The target was a DUF4377 domain-containing protein from Flavobacteriaceae.

Target sequence: MALALIVILTFSNCSGDDSFEFSPDPTCGRNINFIVEVIPEGAGIVNRSEYVNSFGLNGLMPFQVIEYFAIPADGYQFIKWDLAPIADREENPISLIPCDINPVYTTVRIKAIFELREE

Starting antibody Fv, with heavy (HC) and light (LC) chains each numbered sequentially: VH: QVHLVQSGSELKKPGASVKVSCKASGYRFKYRTIKWVRQAPGQGLEWMGWISTDDGQPAYAQGFTGRFVFSLDTSVDTAFLEISSLKTEDTGIYYCATRDRPPDPKNPHGYGGLVVWGRGTLVTVSS VL: QSVLTQPPSASGTPGQSVNISCSGSSSNFGRRPVYWYQQLPGTAPKLLIYRNDIRPSGVPDRFSGSKSDTSASLAISGLRSEDEADYYCATKNSFLNSWLFGGGTKLTVL

A model of the two together, with the target as the first chain:
Amino acid sequence: MALALIVILTFSNCSGDDSFEFSPDPTCGRNINFIVEVIPEGAGIVNRSEYVNSFGLNGLMPFQVIEYFAIPADGYQFIKWDLAPIADREENPISLIPCDINPVYTTVRIKAIFELREE
Amino acid sequence: QVHLVQSGSELKKPGASVKVSCKASGYRFKYRTIKWVRQAPGQGLEWMGWISTDDGQPAYAQGFTGRFVFSLDTSVDTAFLEISSLKTEDTGIYYCATRDRPPDPKNPHGYGGLVVWGRGTLVTVSS
Amino acid sequence: QSVLTQPPSASGTPGQSVNISCSGSSSNFGRRPVYWYQQLPGTAPKLLIYRNDIRPSGVPDRFSGSKSDTSASLAISGLRSEDEADYYCATKNSFLNSWLFGGGTKLTVL
């Protein structure tokens, strides 16, 4: 109820035409400042990309996906993401979905941790 | 080789406590969280939560926020699961798991799944 | 709350193909990548498929995964007697570093 009606529910599932405006917020009302750091300095870079995907109800529920990809500088290897205030993550790239984030968080620090490659 | 070696089977009475160990080897302990999974007899896998080996901060799944305690001894690269006030429904196999080793330089992607598993520790609680 | 639903059992004969389905009861399922684990009798689970459709090194290509908005499927082609095991789908919330497992499917090879 609240979600569809926050947005303009559907009057119009009707003709299969995208002219009917049904635009739920793909961020679910999140307004999060993502702060990205590379540890140690110069050990790599972090690329960000984003796209909107959809699910459920025949694809009517859009959601934003933000991907961070850690790319080591020469001589380094990627180890993990440190995501304050929550937890460590080991995937690379990592997919973050704003709709999955507790709305009390307004800042998420994303640290890409690198280490010199083993000989 | 990354290995997780768990302590042996435990037979306990209701009301007692148990402490299961999970010793890691073959990698830097600090860089991988230890995850805990329960499997009751004849049942499926049940997520319990994890502990950060960097700062010792645990996170528990719903239903495991009371009698279950994750902890570490980083001097011997070992994670622990302690269950207090044991009940007969706590009977089951308790697994520790972690991700694969760090991504190699030519493929920086990791799998993201639970790749390395201990063999499990059977805890039996009966009167 | 969140539940991943799998059929409790599946069966096939050697050489056949089987599919094991996985569906989520919550709206979050469409947003979450799906993983598959194989558990042979008396052993710990083994990662079989990660992030919907990718095989780890060492997993035969007769195992494959797929995912739609509302369901996921593990397909096993060229079924062999050693494939008799329990199979679990799972989703991961990468932000919370948390897992949800399906109830499991016991595959019998007749």

All structures and outcomes here were computed predictions, not laboratory measurements.

Round 1 paired HC Y31I with HC R99V. The tyrosine had rested against target I79 and hydrogen-bonded to E115, while the arginine lay against target E90. With these swaps, the binder was predicted to bind about as tightly as the start, and neither was kept. In a shifted pose, isoleucine still met target I79 and valine E90, which may have been enough.

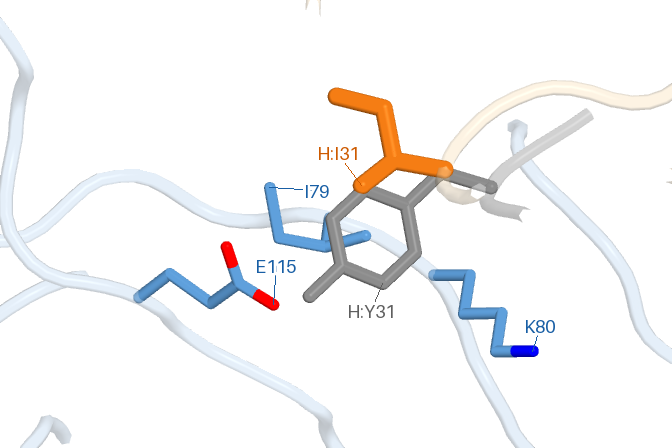
HC Y31I near target I79, K80 and E115, with the old side chain gray, the new one orange and target residues blue. The close-ups each come from a single predicted structure, whose polar contacts are dashed; some don't hold up in repeat predictions, and the text doesn't count them.

Round 2 tried LC G30K and LC R51Q. The glycine had grazed target F55 and F63, the arginine target E91 and P93. When both went in, predicted affinity fell, and the starting design stayed. The model could not place this variant reliably, leaving the cause unclear.

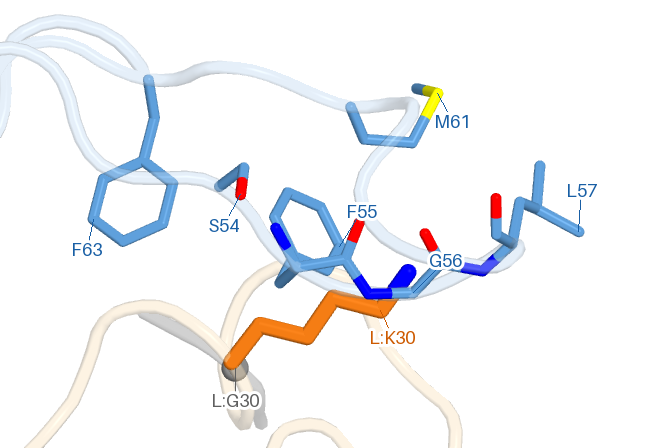
LC G30K laid onto the earlier pose, near target F55, G56 and F63.

Round 3 combined HC P108V and LC R31D. The proline had touched target F69 and bonded through its backbone to N92. The arginine had lain across target F55, F63, I97 and C99, salt-bridging D100. Modeling suggested that the pair loosened binding, and it was dropped. No dependable pose emerged, but an aspartate facing target D100 would plausibly be repelled.

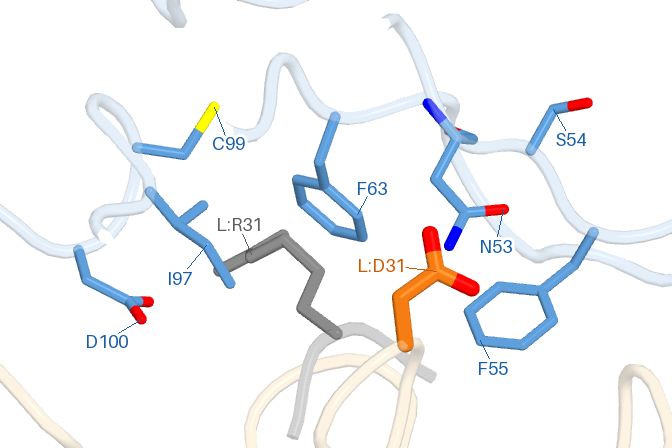
LC R31D near target F55, F63, I97, C99 and D100.

Round 4 changed the same proline with HC P108K and added LC F95Q, whose ring had touched target I101. This variant was expected to bind much like the start and was not kept. The pose moved: lysine retained target F69, while glutamine reached target I86 and the backbones of A87 and N102. Those gains may have offset losses, including the salt bridge from LC R32 to target D100.

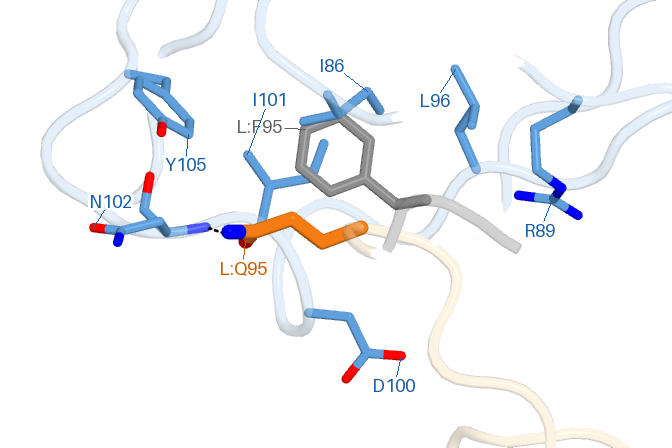
LC F95Q near target I86, I101 and N102.

Round 5 introduced HC G110Y and LC N28T. The glycine had lacked a stable partner, and the asparagine only brushed target D100. With both in place, predicted affinity rose sharply, making this the best design so far. In a shifted pose, tyrosine lay against target E90 and E91 and paired backbone to backbone with N92, while HC R28 gained a salt bridge to target E118. Threonine remained marginal, so the tyrosine seemed the likelier contributor, though it was not tested alone.

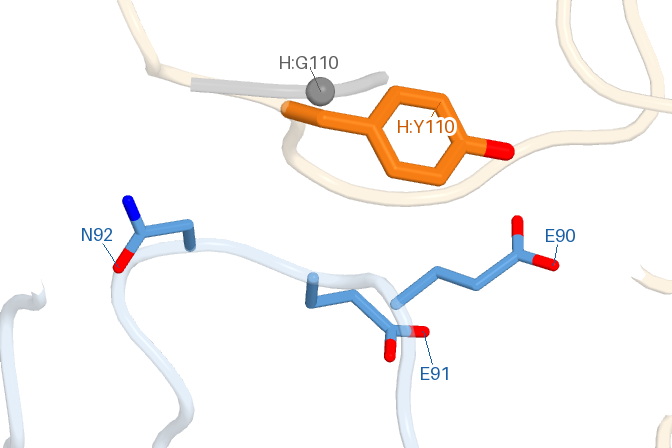
HC G110Y near target E90, E91 and N92.

Round 6 added HC P103T and HC K106R. The proline had skimmed target Q77 and F78, and the lysine had no lasting contact. The modeled complex suggested tighter binding, and both swaps were carried forward. Neither new residue engaged the target steadily, so contacts did not explain the gain; removing a proline might have relaxed the loop.

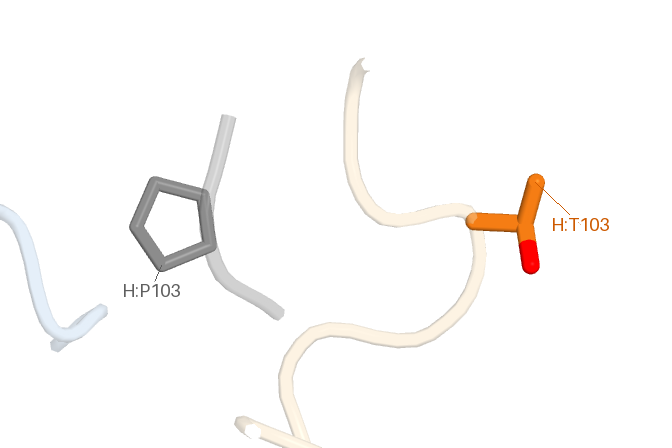
HC P103T, with the old binder laid onto the new pose and no target residue close enough to draw.

Round 7 tested HC Q57K, at a position without a regular partner, and LC R31Y, replacing the arginine that bridged to target D100. This binder was predicted to bind far more loosely than the best design so far and was discarded. Tyrosine met target N53, F63 and I97 but offered D100 only a hydrogen bond. Losing the charge pair probably hurt, as might a new approach of HC D55 to the similarly charged target D88.

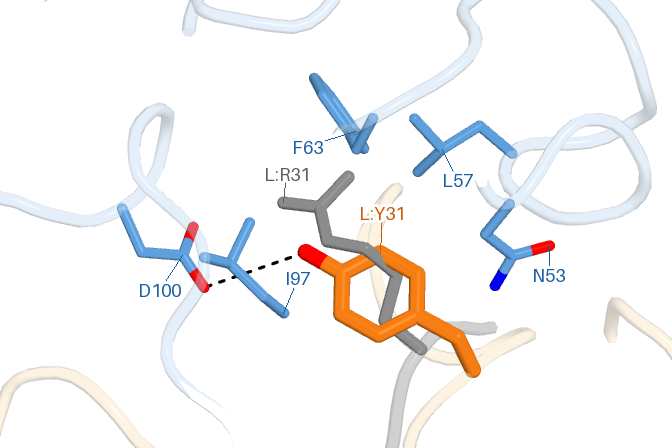
LC R31Y near target N53, F63, I97 and D100, with the old binder laid onto the new pose.

Round 8 made LC S94K and LC F95D. The serine had grazed target I86 and R89, and the phenylalanine had nestled against target I86, I101 and Y105. After the swaps, computed affinity held, and neither was adopted. Lysine only brushed target D100, and aspartate R89, suggesting that the ring's packing was dispensable.

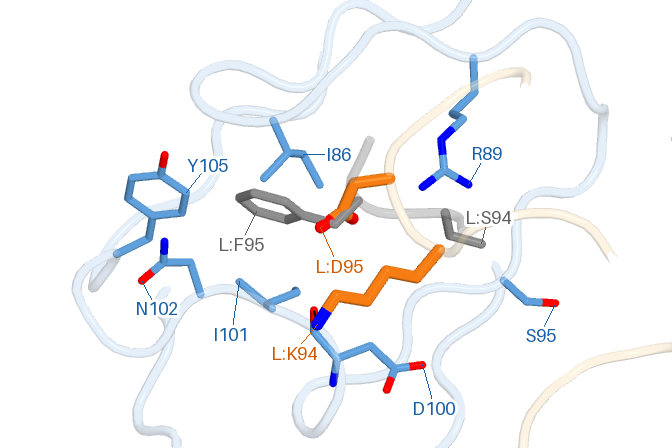
LC F95D and LC S94K near target I86, R89, D100 and I101.

Round 9 brought in HC P108F and HC Y110F. The proline had contacted target F69 and P72, the tyrosine target E90, and both backbones had bonded to target N92. Modeling indicated looser binding, so both were set aside. Those contacts survived, and the rings added target I71 and E91, leaving the decline unexplained. The proline's rigidity or the tyrosine's hydroxyl may have mattered.

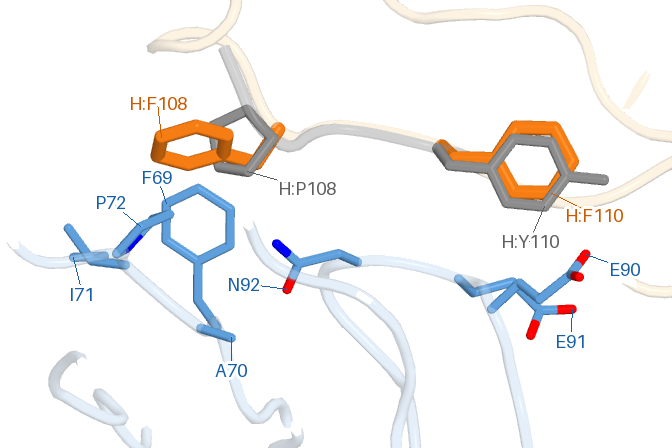
HC P108F and HC Y110F near target F69, I71, P72, E90, E91 and N92.

Round 10 paired HC P102S with HC H109S. The proline had no consistent contact by then, while the histidine leaned on target F69. The resulting binder was predicted to bind much more weakly and was dropped. HC S109 lost target F69 and scarcely reached N92, and new salt bridges elsewhere did not compensate. Serine was probably too short to cover the aromatic ring.

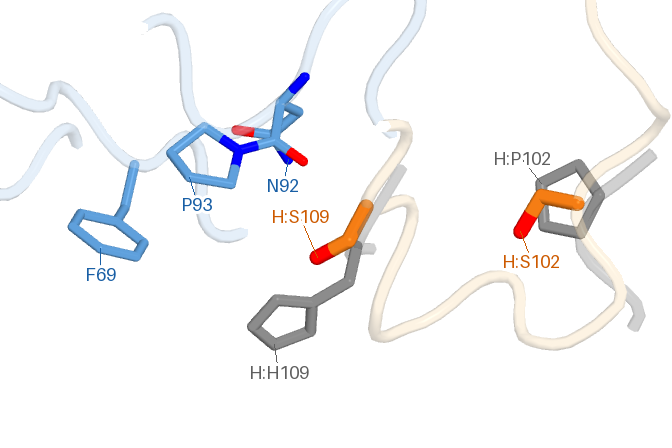
HC H109S and HC P102S near target F69, N92 and P93.

Round 11 combined the reversal HC R106K with LC N93D, neither position having held the target steadily. When they went in, predicted affinity stayed level, and the best design so far stood. Neither new residue found a partner. This hinted that the gain in round 6 owed more to HC P103T than to the arginine.

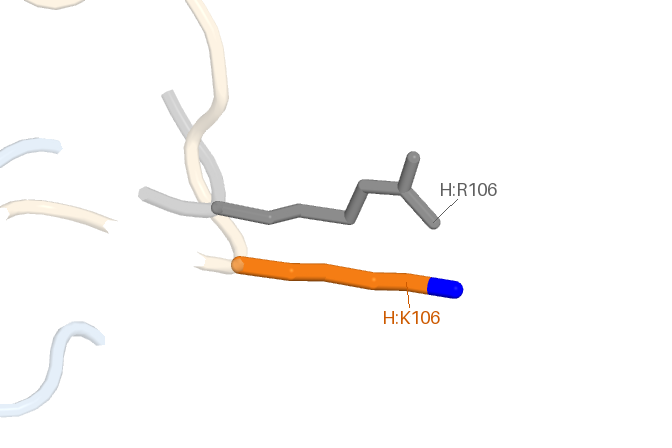
HC R106K, with no target residue close enough to draw.

Round 12 tried HC Y31R and LC F95Y. The old tyrosine had rested on target I79 and E115, the phenylalanine on target I86, I101 and Y105. The modeled complex suggested essentially unchanged binding, and neither swap was retained. Arginine kept the same partners and salt-bridged target E115, while the new tyrosine met target D100 and I101. Both positions appeared tolerant of varied chemistry.

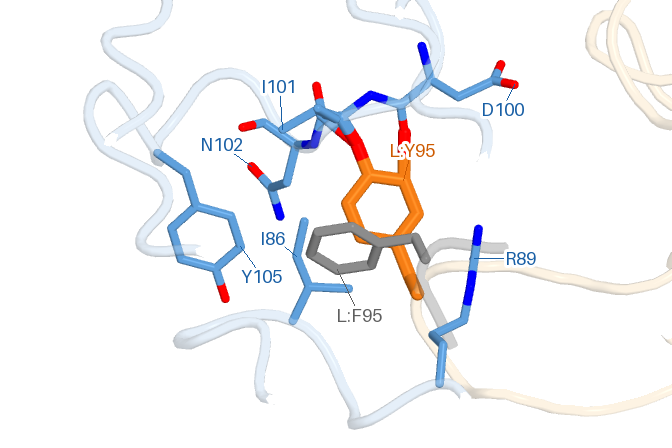
LC F95Y near target I86, D100, I101 and Y105.

Round 13 introduced LC R51Y and LC K92Y. The arginine had lightly touched target S95, and the lysine had salt-bridged target E91 while sitting near the positive R89. This variant was expected to bind far more loosely and was rejected. It had no reliable pose, so loss of the lysine's charge pair remained only a possible cause.

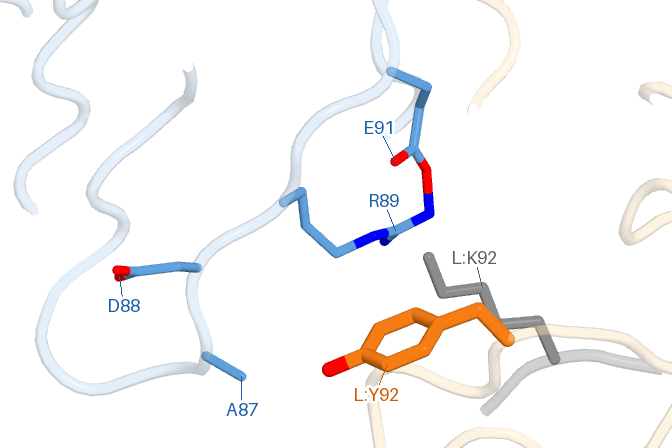
LC K92Y near target A87, D88, R89 and E91.

Round 14 joined HC H109S to HC Y110E, replacing the histidine on target F69 and the tyrosine at target E90 and N92. With these installed, predicted affinity fell steeply, and both were abandoned. Neither new residue held a contact, and HC P108 lost its backbone bond to target N92. Target E90 and E91 probably repelled the glutamate, compounding the lost packing.

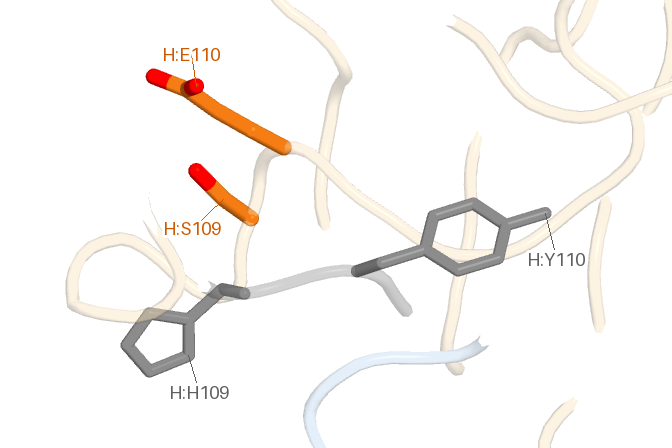
HC Y110E and HC H109S, with the old binder laid onto the new pose and no target residue close enough to draw.

Round 15 tested HC T33S and LC S94R. The threonine had hydrogen-bonded to target E90 through backbone and side chain, and the serine had skimmed target I86 and R89. Modeling suggested no real change in binding, and neither was kept. The new serine preserved the bonds to target E90, presumably because it also has a hydroxyl. Arginine gained backbone pairing with target A87 and D88 and a salt bridge to E91, perhaps offset by LC N97 losing its bond to target D88.

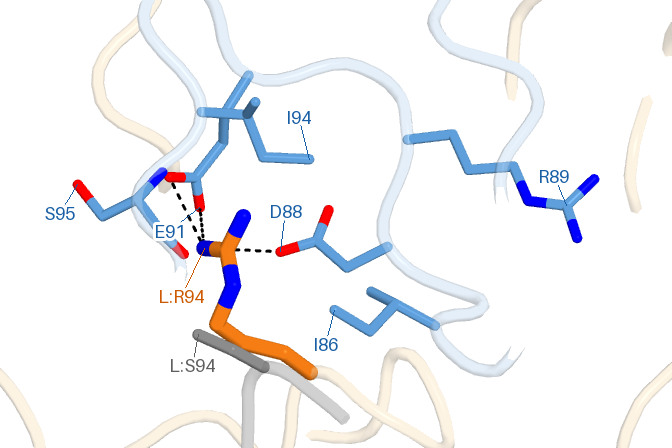
LC S94R near target I86, D88, E91 and S95.

Round 16 made HC R101K and HC H109R. The old arginine had no stable partner, and the histidine lay against target F69. This binder was predicted to bind more tightly and became the best design so far. Lysine stayed unengaged, the new arginine kept target F69, and LC F95 gained target P85. A cation against an aromatic ring could explain the benefit, although the swaps were not separated.

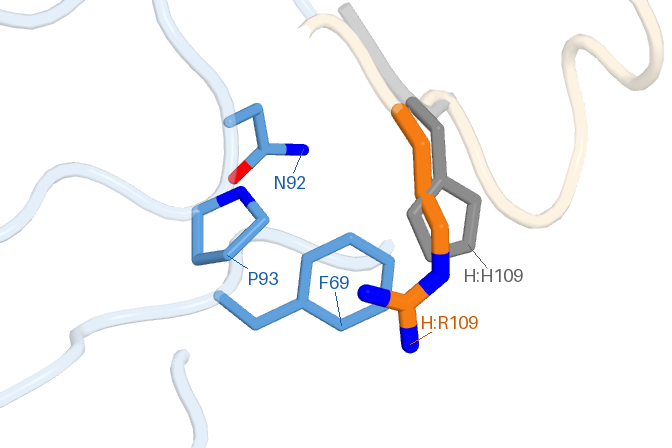
HC H109R near target F69, N92 and P93.

Round 17 paired LC R31Y with LC S94N. The arginine had contacted target F63, I97 and C99 and salt-bridged D100, while the serine's backbone paired with target A87 and D88. When both went in, computed affinity fell, and they were dropped. Tyrosine lay on target N53, F63, V65 and I97 without engaging D100, and asparagine moved to target R89, I94 and S95. The missing arginine was again a likely cause, even though LC R32 picked up target D100.

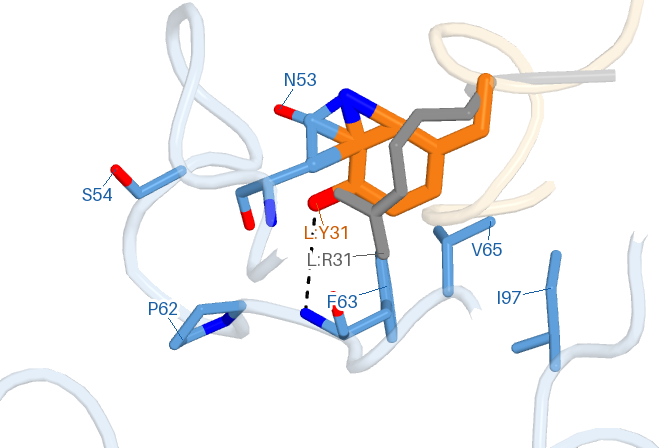
LC R31Y near target N53, F63, V65 and I97, with the old binder laid onto the new pose.

The best design overall came from round 16 and carried HC R101K, P103T, K106R, H109R and G110Y with LC N28T. Its interface was modeled confidently, and it was predicted to bind far more tightly than the start.

Final sequence: VH: QVHLVQSGSELKKPGASVKVSCKASGYRFKYRTIKWVRQAPGQGLEWMGWISTDDGQPAYAQGFTGRFVFSLDTSVDTAFLEISSLKTEDTGIYYCATRDKPTDPRNPRYYGGLVVWGRGTLVTVSS VL: QSVLTQPPSASGTPGQSVNISCSGSSSTFGRRPVYWYQQLPGTAPKLLIYRNDIRPSGVPDRFSGSKSDTSASLAISGLRSEDEADYYCATKNSFLNSWLFGGGTKLTVL

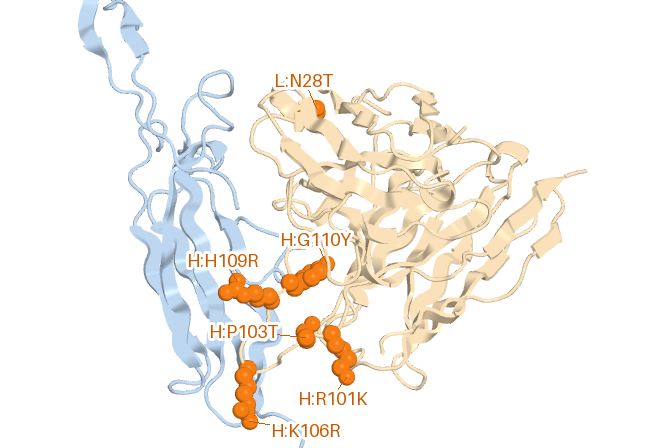
The whole final complex, with the target pale blue, the binder pale orange and side chains that differ from the start as orange spheres.

Although paired swaps left individual credit uncertain, the predictions favored tyrosine at HC 110 against target E90 to N92, arginine at HC 109 on target F69, and arginine at LC 31, spanning target F63 and I97 to reach D100. They also favored basic and hydrogen-bonding partners for the target's acids: in the final model, HC R32, T33 and R99 held target E90, LC R51 and K92 met target E91, and HC R28 bridged target E115 and E118. HC 31 and LC 95 tolerated variety, and extra contacts alone did not ensure a predicted gain. The predictions argued against serine at HC 109, glutamate at HC 110, aspartate or tyrosine at LC 31, paired phenylalanines at HC 108 and 110, and replacing LC R51 alongside LC G30K or K92Y.